Biochemist: The site on this target has an exposed proline, in a stretch that also carries an aspartate, a glutamate and an arginine. The protein is a twin-arginine translocation signal domain-containing protein from Halorussus, possibly just one domain of it, and the binder is a nanobody.

Target sequence: MSQKDSDVSRRTVLKKGAGAAAVAAGGLAATSGSASAVDYRYLRVQGKGSYHIQLYADDVEVTEYGVELQPVKSYDTTEGTLWDLEGKVDGEINSTPNDYAQFKVYGFDEFGPRTWDDGVEVFYAGDQVSE

Starting nanobody: EVQLQASGGGFVQPGGSLRLSCAASGATLSDYVNGWFRQAPGKEREFVSAIWVSGRVFHYYADSVKGRFTISRDNSKNTVYLQMNSLRAEDTATYYCAWGKFVFSSESYDYWGQGTQVTVSS

Modelled complex:
Amino acid sequence: MSQKDSDVSRRTVLKKGAGAAAVAAGGLAATSGSASAVDYRYLRVQGKGSYHIQLYADDVEVTEYGVELQPVKSYDTTEGTLWDLEGKVDGEINSTPNDYAQFKVYGFDEFGPRTWDDGVEVFYAGDQVSE
Amino acid sequence: EVQLQASGGGFVQPGGSLRLSCAASGATLSDYVNGWFRQAPGKEREFVSAIWVSGRVFHYYADSVKGRFTISRDNSKNTVYLQMNSLRAEDTATYYCAWGKFVFSSESYDYWGQGTQVTVSS
């Protein structure tokens, strides 16, 4: 119920919105542009447990911290910037299932190594991510 | 049981080259991040390089070795290599290979080989 679950981006760059010129739907215009102002999608981590996710992207911004979030780290690599996200979520803390982590991911390229506890679910741009 | 064997160390003059190898048994290298670390006497172990493959190949290098060292792997031999060129005195260390889950942090590596000594000196 915060403004952060707004409909800023409802489409991934993987959606079939192609064919038309980039529209105001954000993310769609970012399939080839690295500097697009609307080129982000949400990474959401929910459920109960610990997670550790590495991914390649231009930038990452924390919007929801969950129960615990280690300092967000990044590393310059031969193939781009690798981001390191490690934390803990617990949707049962206060009888609501909203104690989750969430990140804006700008210029997403690819997931790196990743793992999480069995009670955790991870979504990128609304699609469930597997380990 | 996973076992890693690092080899290829030796004595070399500045500007020289060495190629380290890390052969594994008990696991397939493609299931892991494959890394190299080094430790000089009196210093903490530090990250040198890593390779990870998920459709694309990703290579990682510490700034101090970037441009001089090249990591690679040979799946048919279950072996990871570190080609070290333009060696300098400060590259003198015991080099360890390690396989694990995540790049950079030594705590995320589950398997470690015994070290191989590299000594760069006139």

How do they meet?

Structural biologist: Every structure and binding outcome here is computed rather than measured. Numbering is sequential along each chain, with no antibody scheme. The target's proline, Pro113, lies against the binder's Val33 in CDR1, Trp52 in CDR2 and Phe102 in CDR3. CDR2 also reaches the target's Glu79, Asp109 and Glu110, while the binder's Tyr60 and Phe104 meet the target's Tyr56 and Tyr75, respectively.

Biochemist: Each trial modifies the running best, initially this nanobody. What does Val57Thr do in CDR2?

Structural biologist: The score is essentially level, so valine stays. It only grazes the target's Glu79, and threonine finds no lasting partner, so the position seems to contribute little.

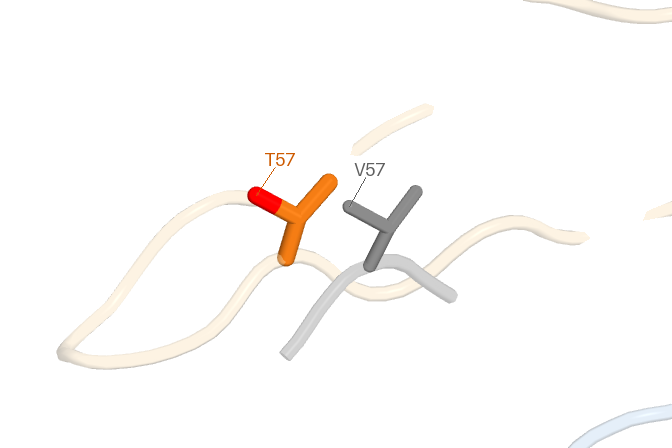
Val57Thr, with no target residue near enough to draw; close-ups show the old side chain in gray, the new in orange and target residues in blue. Dashes in these pictures mark polar contacts in a single prediction; the discussion ignores those that don't recur across predictions.

Biochemist: And Phe102Asp, in CDR3?

Structural biologist: It is predicted to bind worse. Phenylalanine rests against the target's His52, Gln54, Pro113, Arg114 and Thr115. The aspartate variant cannot be placed reliably, but a small, charged group is probably a poor substitute for a ring covering that surface.

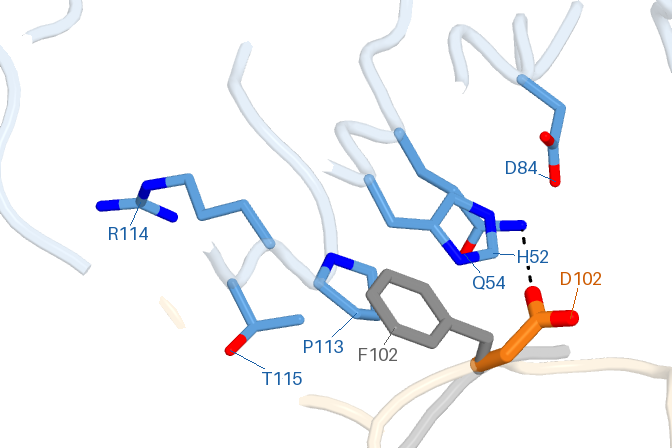
Phe102Asp with the target's His52, Gln54, Pro113, Arg114 and Thr115.

Biochemist: What about Ser54Asp in CDR2?

Structural biologist: Predicted binding is about the same, and serine stays. It brushes the target's Glu110, whereas aspartate forms a salt bridge with Arg114. Desolvation, or repulsion from Glu110, may cancel the benefit.

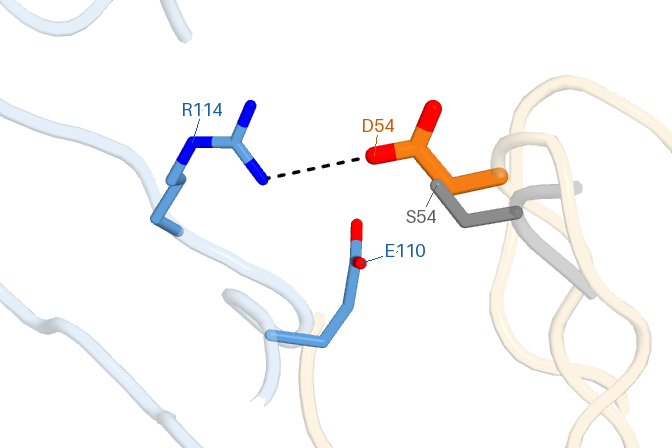
Ser54Asp with the target's Glu110 and Arg114.

Biochemist: How does Arg56Tyr fare, also in CDR2?

Structural biologist: It roughly ties, leaving arginine in place. Arginine forms salt bridges with the target's Asp109 and Glu110, which tyrosine cannot do. The variant's position on the target is uncertain, so the tie goes unexplained and deserves caution.

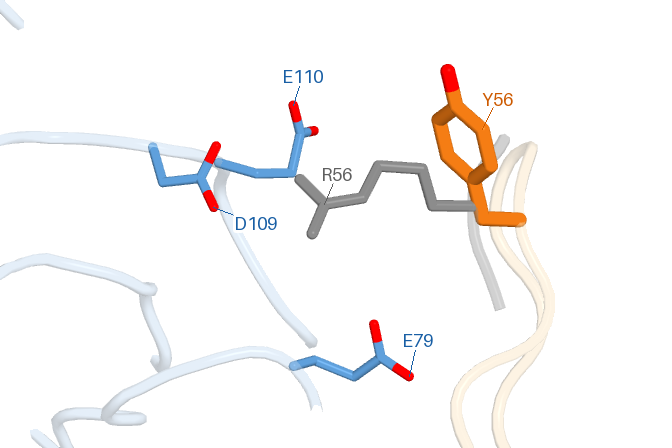
Arg56Tyr with the target's Glu79, Asp109 and Glu110.

Biochemist: And Arg56Gln?

Structural biologist: That one is inferior by the score, again without a dependable binding geometry. Neutral glutamine gives up the salt bridges, but so does tyrosine, so lost charge cannot be the whole explanation.

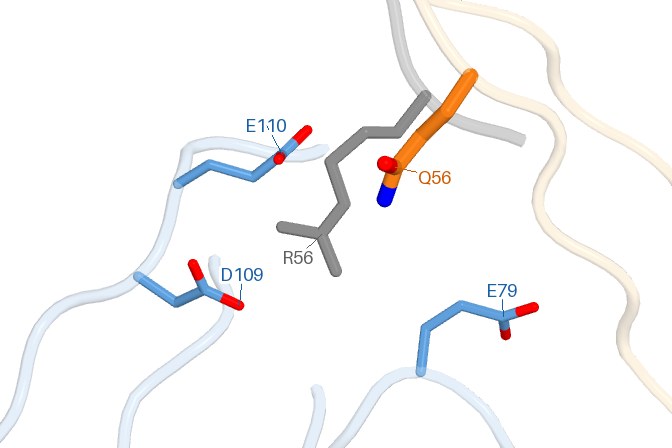
Arg56Gln with the target's Glu79, Asp109 and Glu110.

Biochemist: What happens with Gly55Thr, next door?

Structural biologist: It is predicted to bind better and becomes the running best. Glycine has no stable partner, while threonine sits against the target's Glu110 and hydrogen-bonds to it, as the binder's Ser54 now does too. Hydroxyls suit a carboxylate, and these gains apparently outweigh the binder's Val33 losing touch with Pro113.

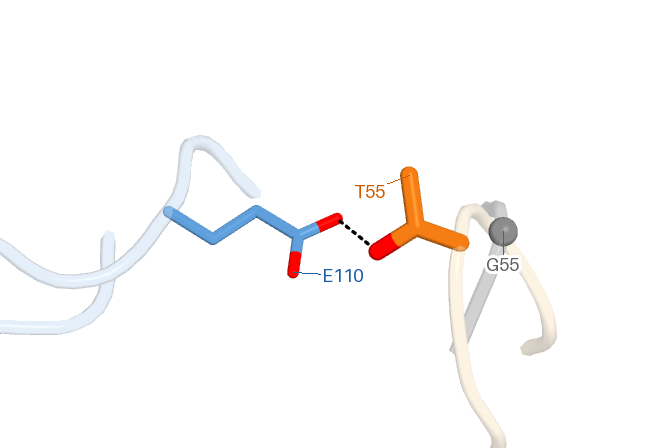
Gly55Thr with the target's Glu110.

Biochemist: How about Val103Ile in CDR3?

Structural biologist: The score hardly moves, so it is not adopted. Valine skims the target's Gln54 and Leu82. The larger isoleucine nestles against Leu82 and Pro113, and the binder's Thr55 adds a backbone hydrogen bond to Glu110, all without evident benefit.

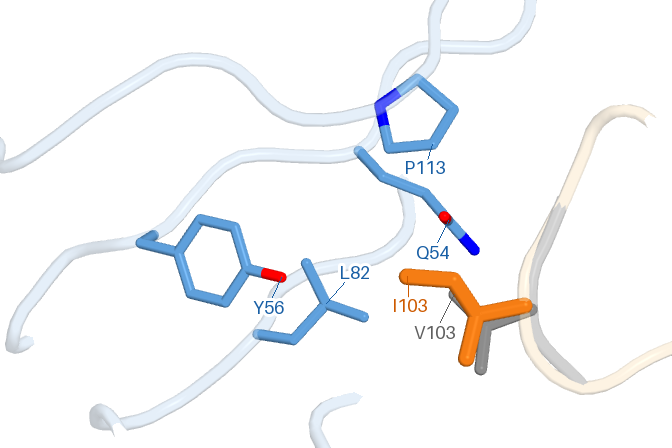
Val103Ile with the target's Gln54, Tyr56, Leu82 and Pro113.

Biochemist: What of His59Gln in CDR2?

Structural biologist: The variant is predicted to bind worse. Histidine holds the target's loop residue Glu79 through both backbone and side-chain hydrogen bonds, whereas glutamine has only a backbone bond to Thr78. The binder's Val103 and Phe104 gain contacts, but seemingly these do not make up for releasing Glu79.

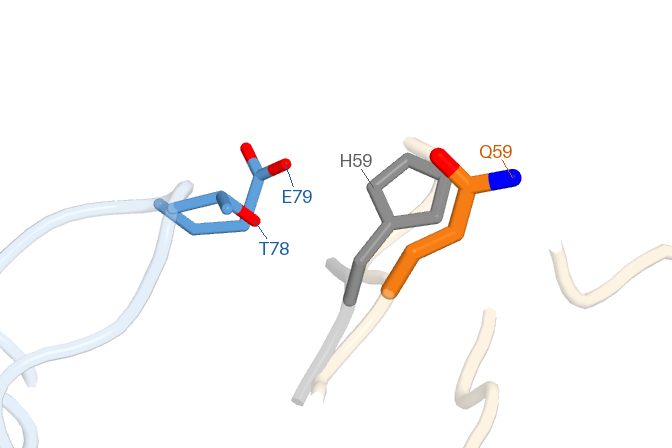
His59Gln with the target's Thr78 and Glu79.

Biochemist: And the combination Arg56Tyr/Phe102Tyr/Phe104Leu?

Structural biologist: It is far inferior by the score, and no convincing complex emerges. It alters the salt-bridging arginine, the ring beside the target's Pro113, and the CDR3 ring lying against Met1, Tyr75 and Leu82. Arg56Tyr alone ties on an earlier background, which casts suspicion on the CDR3 substitutions without isolating either.

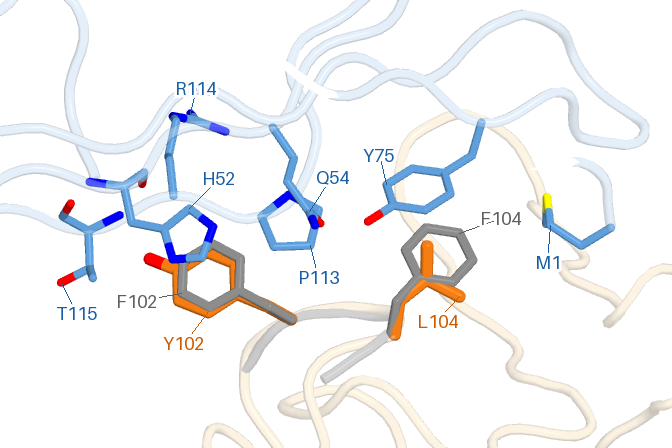
Phe102Tyr/Phe104Leu, laid onto the earlier design's pose, with the target's Met1, His52, Gln54, Tyr75 and Pro113.

Biochemist: What does Arg56Lys give?

Structural biologist: Predicted binding is worse. Lysine keeps the salt bridge to the target's Asp109 but loses Glu110. Arginine's broad guanidinium group may span the pair more easily, although the tyrosine result warns against judging this position by salt bridges alone.

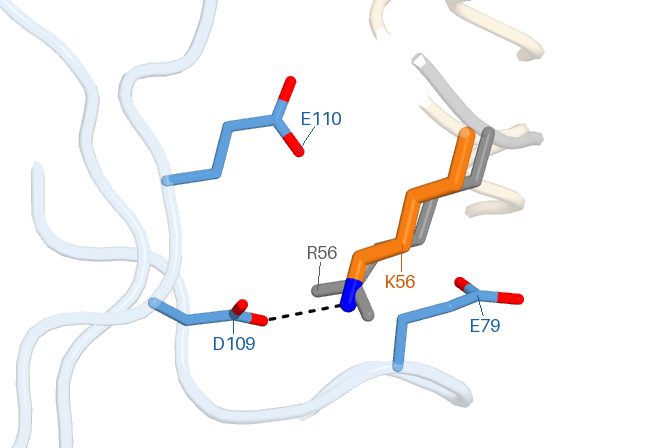
Arg56Lys with the target's Glu79, Asp109 and Glu110.

Biochemist: How does Ser54Gly/Phe102His/Val103Ile turn out?

Structural biologist: It is superior by the score, and all three substitutions enter the running best. Glycine gives up serine's hydrogen bond to the target's Glu110, while the binder's Thr55 gains a backbone bond there. Histidine keeps most of phenylalanine's packing and adds hydrogen bonds to the target's His52 and Thr115. Isoleucine lies against Gln54 and Pro113, with a backbone bond to Gln54, and the binder's Val33 regains Pro113. A polar ring plausibly suits this partly polar patch, but no substitution can take the credit individually, and Val103Ile alone makes no difference.

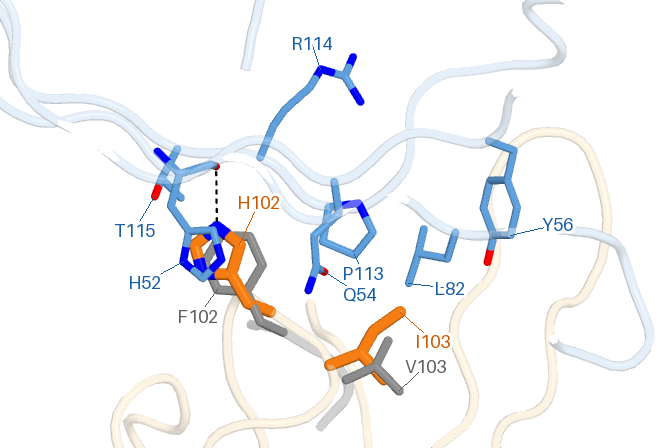
Phe102His/Val103Ile with the target's His52, Gln54, Leu82, Pro113 and Thr115.

Biochemist: And Ile103Pro?

Structural biologist: Proline is predicted to bind better and is carried forward. It still touches the target's Gln54, but the backbone bond and the Pro113 contact disappear, as does the bond from the binder's His102 to Thr115. The contacts do not explain the gain. Proline might favor a useful CDR3 shape, but that is conjecture.

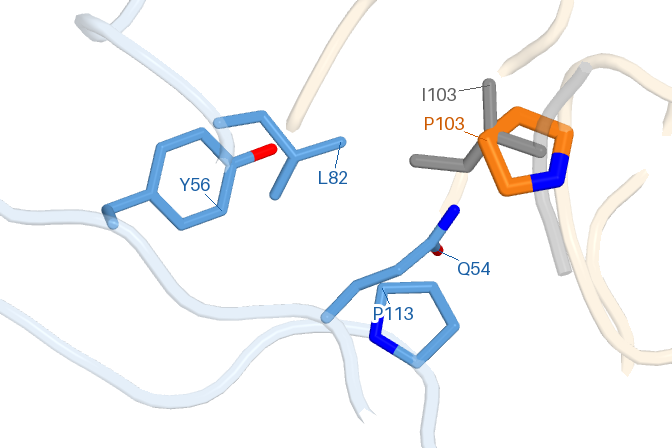
Ile103Pro with the target's Gln54, Tyr56, Leu82 and Pro113.

Biochemist: What about Pro103Phe?

Structural biologist: The two score about equally, so proline remains. Phenylalanine restores the backbone bond to the target's Gln54 and reaches Leu82 and Pro113. Elsewhere in the binder, His102 regains its bond to Thr115, Trp52 meets Phe111, and Tyr60 touches Tyr75 but loses its bond to the target's Tyr56. Broader packing may offset the loss of proline's rigidity.

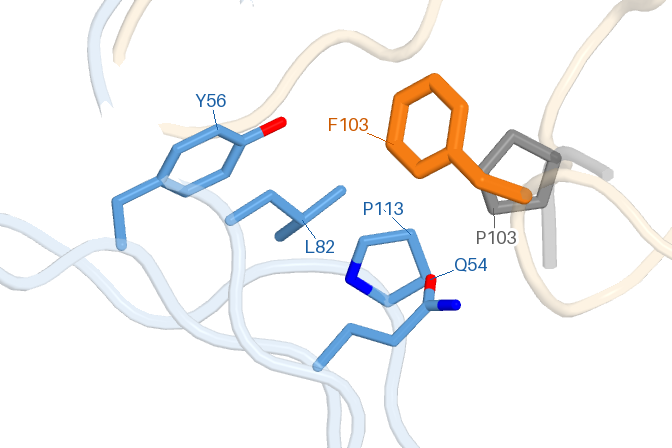
Pro103Phe with the target's Gln54, Tyr56, Leu82 and Pro113.

Biochemist: What comes of Phe58Lys/Pro103Ala/Phe104Leu?

Structural biologist: It is predicted to bind far worse. In CDR2, lysine keeps phenylalanine's contacts with the target's Tyr56, Glu79 and Glu110, and adds a salt bridge to Glu110. Alanine trades packing on Gln54 for a backbone bond, and leucine keeps Tyr75 but loses Met1. The binder's Tyr60 and His102 also gain contacts. Little here explains so large a drop. Losing the broad, rigid rings may matter, but the effects cannot be separated.

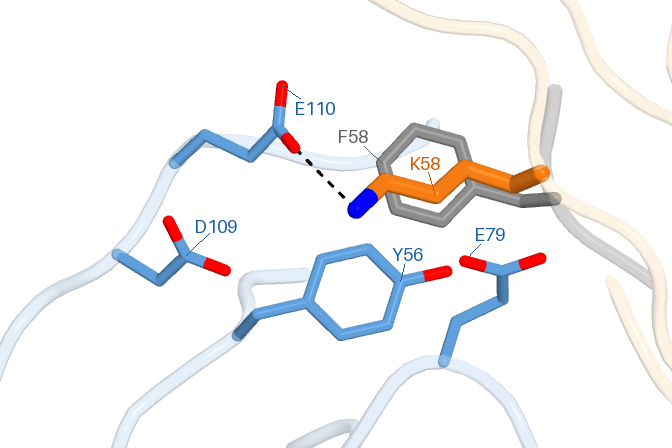
Phe58Lys with the target's Tyr56, Glu79, Asp109 and Glu110.

Biochemist: And Gly54Arg/Arg56Ser/Phe104Leu?

Structural biologist: By the score it is far inferior, with no trustworthy placement. A bulky cation replaces a glycine that has no firm contact, serine cannot form salt bridges with the target's Asp109 and Glu110, and leucine replaces the ring against Met1 and Tyr75. Every trial containing Phe104Leu falls steeply, but it always comes with other substitutions.

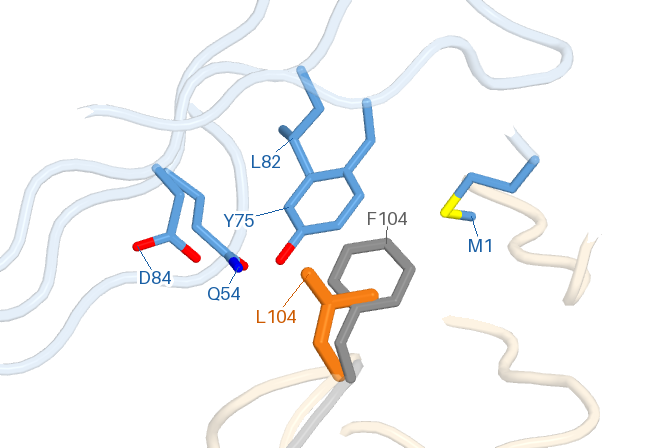
Phe104Leu, laid onto the earlier design's pose, with the target's Met1, Tyr75 and Leu82.

Biochemist: Which design is best overall?

Structural biologist: The one carrying Ser54Gly/Gly55Thr/Phe102His/Val103Pro relative to the start. It is predicted to bind far better than the starting nanobody, and its interface is modelled with confidence.

Final nanobody: EVQLQASGGGFVQPGGSLRLSCAASGATLSDYVNGWFRQAPGKEREFVSAIWVGTRVFHYYADSVKGRFTISRDNSKNTVYLQMNSLRAEDTATYYCAWGKHPFSSESYDYWGQGTQVTVSS

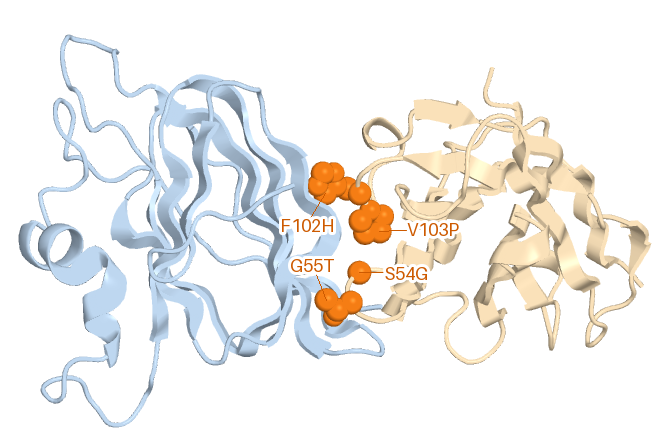
The whole final complex, with the target in pale blue, the binder in pale orange and side chains that differ from the start as orange spheres.

Biochemist: So what does this target want from a binder?

Structural biologist: At its acidic residues, the predictions favor binder Thr55 hydrogen-bonding to Glu110, Arg56 spanning Asp109 and Glu110, and His59 holding Glu79. On the patch around the target's His52 and Pro113, they favor a ring at binder position 102, with histidine in the best design, followed by proline or phenylalanine at 103.

Phe58 and Phe104 look worth keeping, though that evidence comes only from combined substitutions. The binder's Val33 and Trp52 cover Pro113, and framework residues Tyr60, Tyr61, Asp63 and Lys66 extend the interface, but none of these is varied.

The predictions argue against aspartate at binder position 102, glutamine at 59, and lysine or glutamine at 56. They also caution against pursuing contacts for their own sake, since an added salt bridge or extra packing can leave predicted binding unchanged.